# An antibody around a terminal leucine

The target sequence, from a HEPN domain-containing protein of a Candidatus Bathyarchaeota archaeon, ends in a leucine. In the starting antibody Fv, the heavy and light chains meet around this residue, touching its side chain and hydrogen bonding to its backbone, while their loops spread over the neighboring helices.

Target: MEPALRGIIEKVIDEELSDDKLGSNHSVFNAFKDRGLIDSVSSAMFGRVYMRAYQAWLDYKASHAEEPRPEEAVELVRIFETRAIEIKSKITGIASL

Starting design: VH: EVQLVQSGAEVKKPGSSVKVSCKASGGTSDFYGYSWVRQAPGQGLEWMGVILPKFGSANYAQKFQGRVTITADESTSTAYMELSSLRSEDTAVYYCARVDRDKKTKKKSAYWGQGTLVTVSS VL: NFMLTQPHSVSESPGKTVTISCTRSSGIIVLAPVQWYQQRPGSAPTTVIYDNDNRQSGVPDRFSGSIDSSSNSASLTISGLKTEDEADYYCQSFDDSTDYNVFGGGTKLTVL

However plausible they look, the structures and binding effects here are predictions, not measurements. Each variant is compared with the baseline, the best design so far, and its mutations carry forward only if it improves on that design. Numbering runs sequentially along each chain rather than following an antibody scheme. Antibody residues are marked heavy or light, and unmarked residues belong to the target.

## The heavy-chain loops

The first variant, heavy A58→V, is predicted to bind about as well as the starting design. The alanine, in CDR-H2, has no lasting contact with the target, and valine only grazes N30. The added hydrophobic surface seems to find little to rest against.

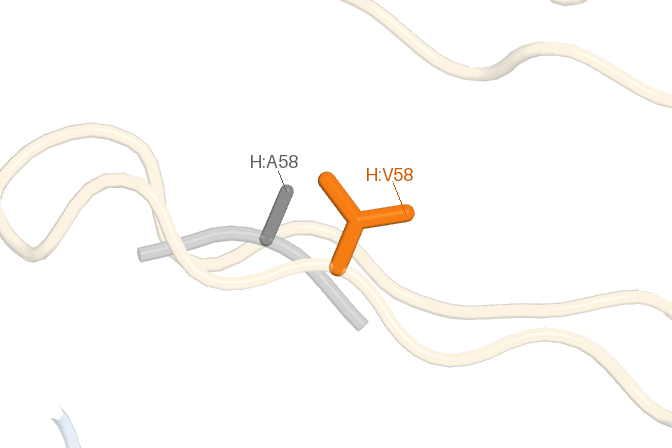
Heavy A58→V, with the old side chain in gray and the new in orange; target residues, blue in the close-ups, are too distant to be drawn here. Here and below, any dashes link polar atoms that lie close in one sampled model; the description keeps to bonds found in a majority of the models.

Heavy R101→Y, in CDR-H3, also leaves predicted binding essentially unchanged. Arginine brushes S89 and G93, while tyrosine brushes D19, K90 and I94, so neither is firmly seated. Elsewhere, gains such as a hydrogen bond from heavy S57 to N30 may offset losses such as the salt bridge from light D99 to K33.

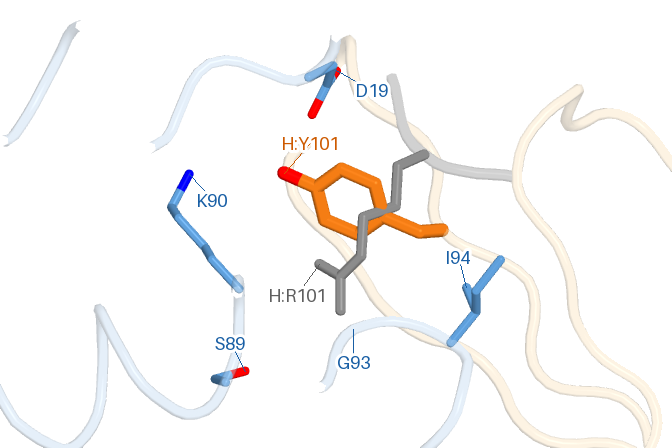
Heavy R101→Y with target D19, S89, K90, G93 and I94.

Heavy G33→S is predicted to bind better and becomes the baseline. Glycine at this CDR-H1 position makes no consistent contact, and serine only just reaches I94, which hardly explains the gain. Heavy S57 now hydrogen bonds to H26, however, and light N101 rests against S96. Serine is less flexible than glycine and may help by steadying the loop.

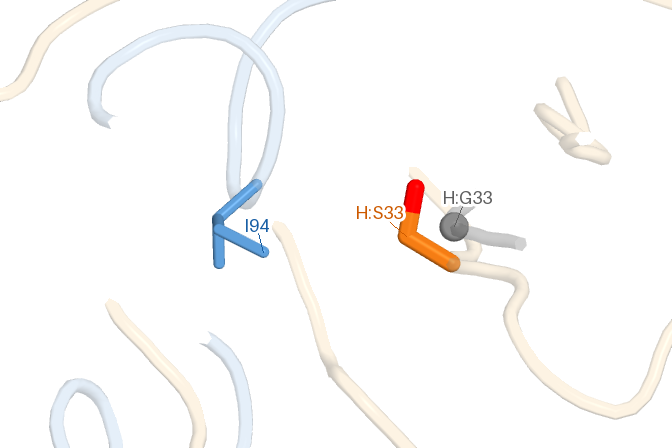
Heavy G33→S beside target I94.

## CDR-H3, CDR-L3 and their neighbors

Combining heavy R101→N with light D96→N is predicted to destabilize the complex, so the pair is dropped. In the current baseline, heavy R101 forms a salt bridge with D19, and light D96, in CDR-L3, forms one with K88. The neutral asparagines lose both, although the light-chain backbone keeps its hydrogen bond to S40. This variant alone cannot tell us which mutation is responsible.

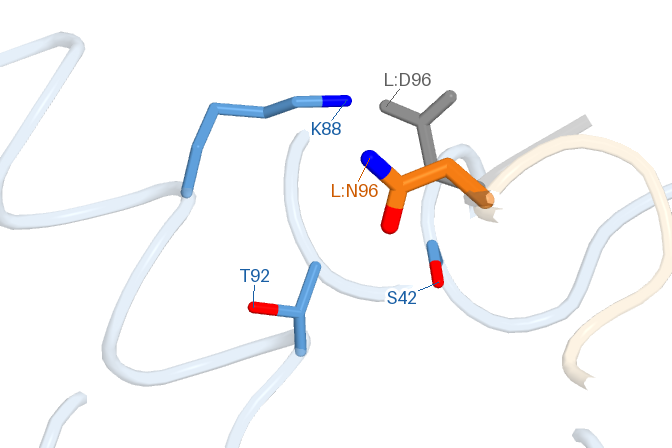
Light D96→N with target S42, K88 and T92.

With light N101→S, predicted binding stays about level. The CDR-L3 asparagine hydrogen bonds to the backbone of A95 and L97 and lies against S96 and L97, whereas the shorter serine scarcely reaches the target. The contacts do not explain why that loss costs so little.

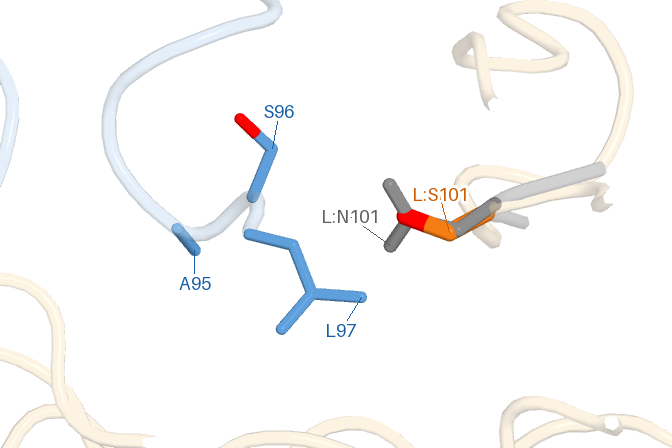
Light N101→S next to target A95, S96 and L97.

On its own, heavy R101→N is predicted to bind much like the baseline. The salt bridge to D19 disappears and asparagine makes no regular contact in its place, so that bridge looks dispensable here. This points to light D96→N as the likely source of the earlier pair's penalty.

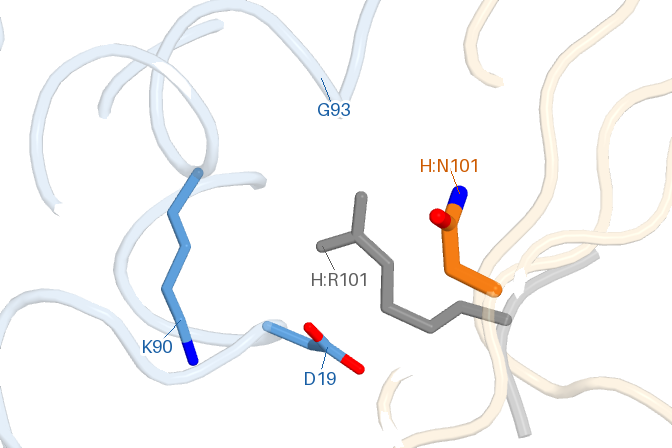
Heavy R101→N with target D19, K90 and G93.

Light D96→E is predicted neither to stabilize nor to destabilize the complex. Glutamate preserves the salt bridge with K88 and the backbone hydrogen bond to S40, and its longer side chain also lies against S42 and T92. Either acid appears to serve, with no evident reward for the extra reach.

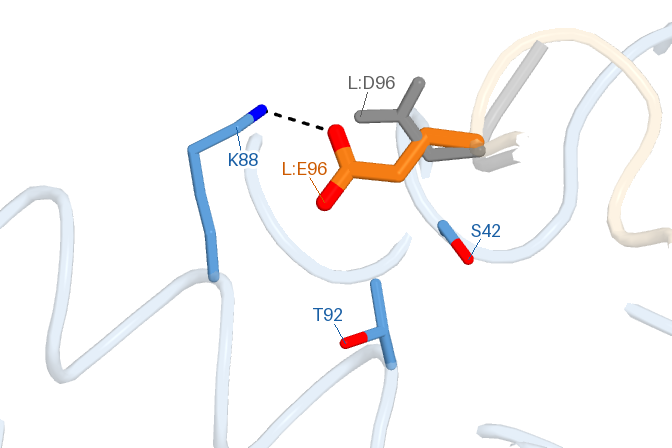
Light D96→E among target S42, K88 and T92.

The variant carrying heavy F31→S and heavy R101→K is predicted to bind better, and both mutations join the baseline. In CDR-H1, phenylalanine covers D19, G23 and I94, while serine touches only D19. The new lysine keeps arginine's salt bridge to D19, and heavy K108 trades its hydrogen bond with the L97 backbone for a bridge to the same aspartate. Light Q92 also settles against L97. A small polar group and nearby lysines plausibly suit a carboxylate better than an aromatic ring does, but neither mutation can be credited separately.

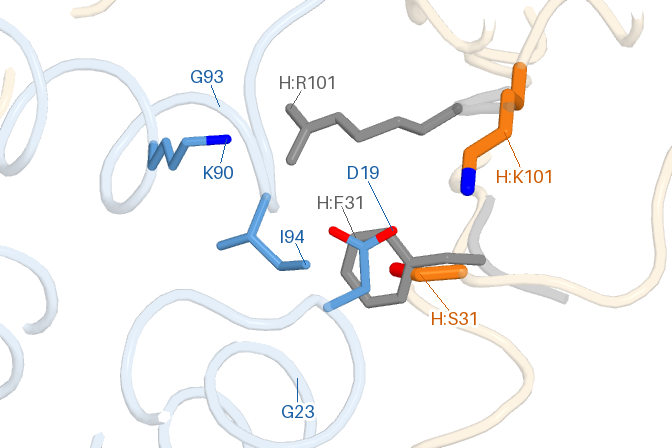
Heavy F31→S and heavy R101→K with target D19, G23, K90, G93 and I94.

Heavy K107→R makes no appreciable difference to predicted binding. Neither side chain engages the target from this CDR-H3 position, and the charge is conserved, so the interface has little to respond to.

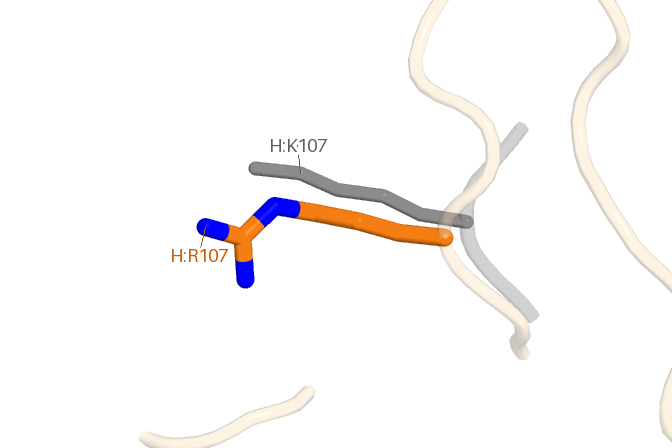
Heavy K107→R, with no target residue near enough to draw.

## The contacts at K33, L97 and K88

Light D99→K is predicted to bind far worse. The CDR-L3 aspartate forms a salt bridge with K33, sits against S40 and V41, and hydrogen bonds to the backbone of V41 and S42 as well as to the S42 side chain. Lysine cannot accept hydrogen bonds as a carboxylate does, and it brings a positive charge alongside K33. It finds a hydrogen bond to N30 and a salt bridge with D34, but these apparently fall well short of replacing the aspartate's network.

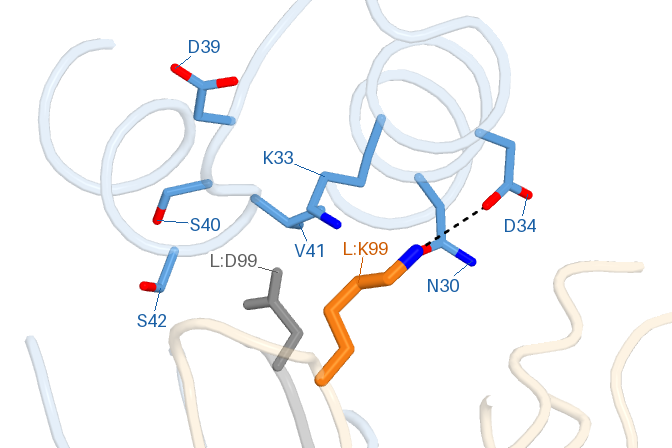
Light D99→K with target N30, K33, D34 and the stretch from D39 to S42.

Heavy S35→V, in CDR-H1, is predicted to destabilize the complex severely. Both side chains lie against L97, so the direct contact does not account for the drop. The surroundings do change: heavy W112 gains contact with L97, light Q35 loses it, and heavy K108 gives up its bridge to D19. One reading is that branched valine crowds the pocket and shifts how the target sits.

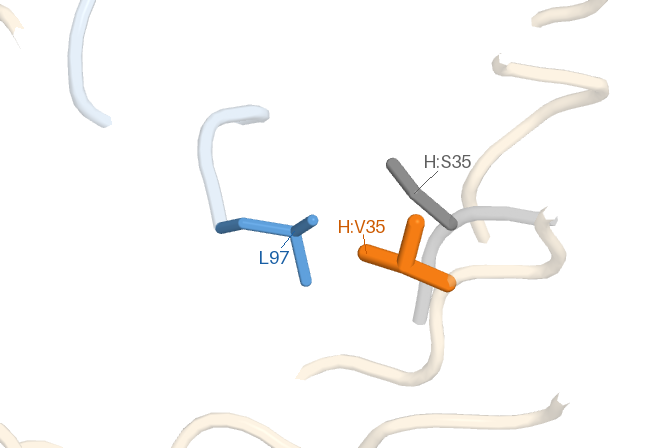
Heavy S35→V beside target L97.

Together, heavy S35→G and light Q92→N are predicted to bind about as well as the baseline, which stays in place. Both original residues press against L97, and both smaller replacements merely skim it. Set beside the valine variant, this suggests that the pocket tolerates a little spare room more readily than added bulk at heavy 35.

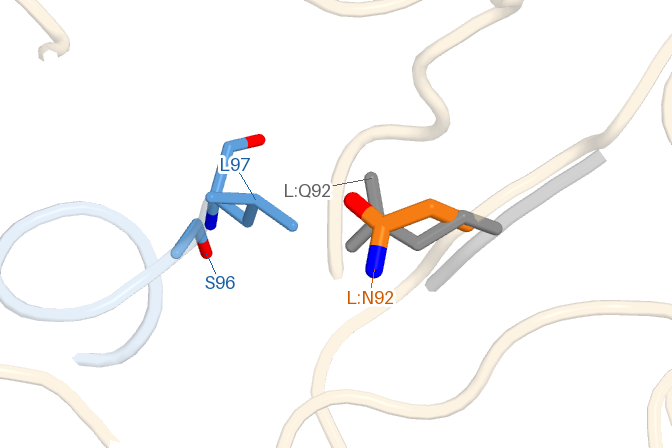
Light Q92→N with target S96 and L97.

For light D96→R, the prediction is much worse binding. Arginine keeps the backbone hydrogen bond to S40, lies against S42 and K88, and adds hydrogen bonds to T92 and the K88 backbone. Yet the salt bridge is gone, and a positive charge now sits beside the target's lysine. Charge pairing seems to matter more here than extra contact.

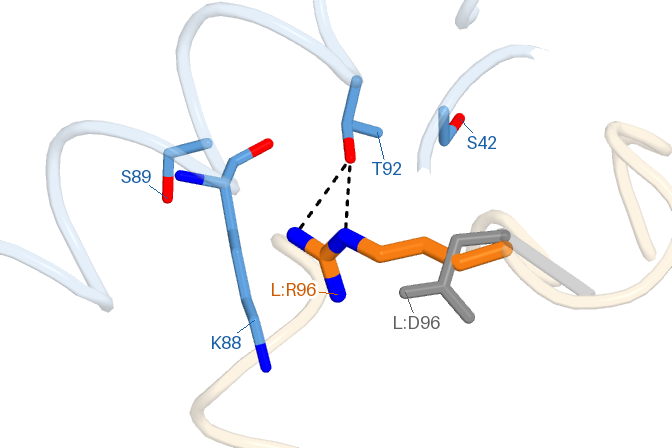
Light D96→R among target S42, K88, S89 and T92.

## Along CDR-L3

Light Y100→E is predicted to stabilize the complex and is carried into the baseline. Neither tyrosine nor glutamate holds a contact with the target, although heavy N59 gains a hydrogen bond to N30. The cause is unclear. Longer-range electrostatics or a small adjustment of the loop could contribute.

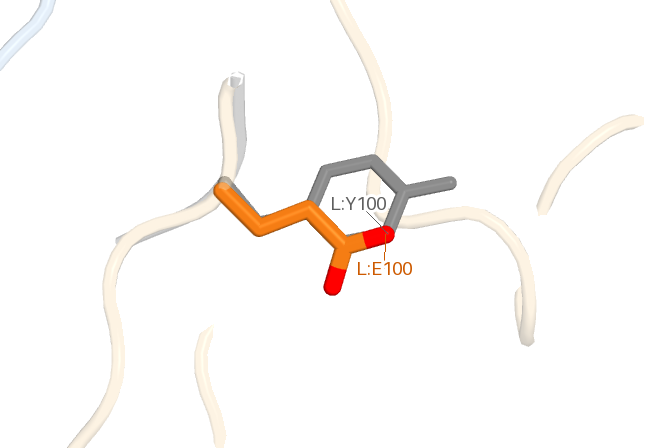
Light Y100→E, with no target residue close enough to appear.

Light D96→G is predicted to bind worse. The hydrogen bond to S40 survives because it uses the antibody's backbone, but glycine has nothing to offer K88. The variants at this position now support a simple inference: keeping the negative charge preserves predicted binding, removing it hurts, and reversing it hurts far more.

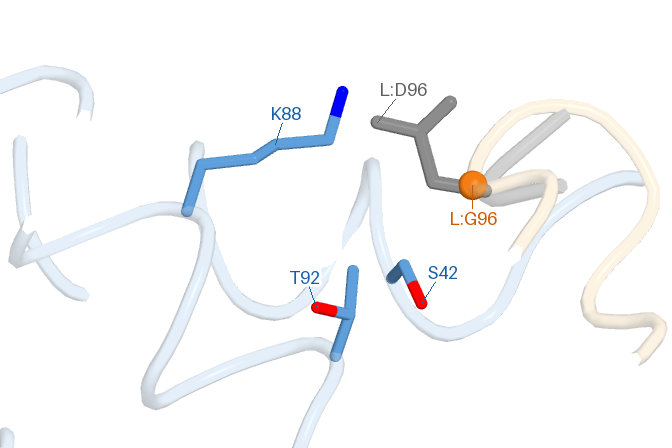
Light D96→G with target S42, K88 and T92.

## The H26 helix and the target's tail

Pairing heavy S57→K with light N101→W is predicted to destabilize the complex greatly. In CDR-H2, serine's hydrogen bond to H26 is lost as lysine stretches past N30 to a salt bridge with D34, and heavy A58 and heavy N59 lose their hydrogen bonds to N30. The tryptophan keeps the bond to the A95 backbone and rests on T92 and S96, but loses asparagine's hold on L97. Both mutations put large side chains into close polar contacts, and either or both could be at fault.

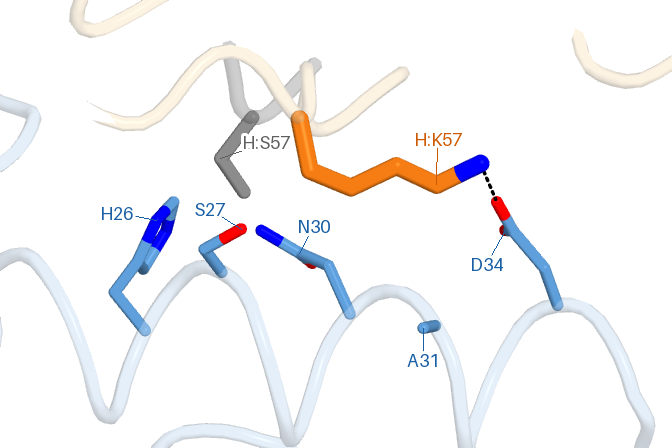
Heavy S57→K with target H26, S27, N30, A31 and D34.

Heavy S33→F is predicted to bind worse, so serine stays. Where serine lightly touches I94 and S96, phenylalanine presses against I94, A95 and S96, while heavy N59 loses its hydrogen bond to N30. The ring may be too large to fit without disturbing its neighbors. Serine, favored over both glycine and phenylalanine, perhaps restrains the loop without crowding it.

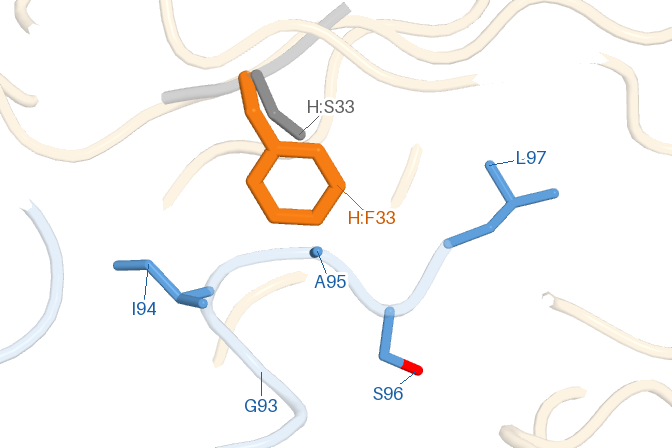
Heavy S33→F alongside target residues G93 through L97.

## The whole interface

The best design carries heavy F31→S, heavy G33→S, heavy R101→K and light Y100→E. It is predicted to bind far better than the starting design, and its interface is modelled with confidence.

Final design: VH: EVQLVQSGAEVKKPGSSVKVSCKASGGTSDSYSYSWVRQAPGQGLEWMGVILPKFGSANYAQKFQGRVTITADESTSTAYMELSSLRSEDTAVYYCARVDKDKKTKKKSAYWGQGTLVTVSS VL: NFMLTQPHSVSESPGKTVTISCTRSSGIIVLAPVQWYQQRPGSAPTTVIYDNDNRQSGVPDRFSGSIDSSSNSASLTISGLKTEDEADYYCQSFDDSTDENVFGGGTKLTVL

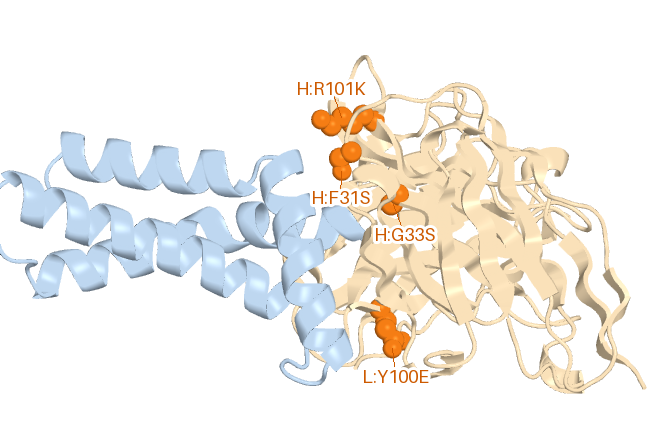
The final complex, with the target in pale blue, the antibody in pale orange and the side chains that differ from the start as orange spheres.

The predictions most clearly favor acidic side chains in CDR-L3. Light 99 suits an aspartate that pairs with K33 and hydrogen bonds to V41 and S42, and light 96 suits either aspartate or glutamate opposite K88. Glutamate is also favored over tyrosine at light 100, though it has no direct partner.

The target's L97 sits between the chains, enclosed by heavy V99, heavy A110, heavy W112, light Y37, light Q92 and light F103. In and beside this pocket, the predictions favor small residues, with serine serving well at both heavy 33 and heavy 35. Around D19, they favor serine at heavy 31 together with lysine at heavy 101. CDR-H2 completes the modelled interface, with short polar residues hydrogen bonding to H26 and N30.

The predictions argue against a positive charge at light 96 or light 99, a neutral residue at light 96, added bulk at heavy 33 or heavy 35, and the combination of large residues at heavy 57 and light 101. On this surface they favor matched charges and side chains that fit the available space over side chains that simply touch more of the target.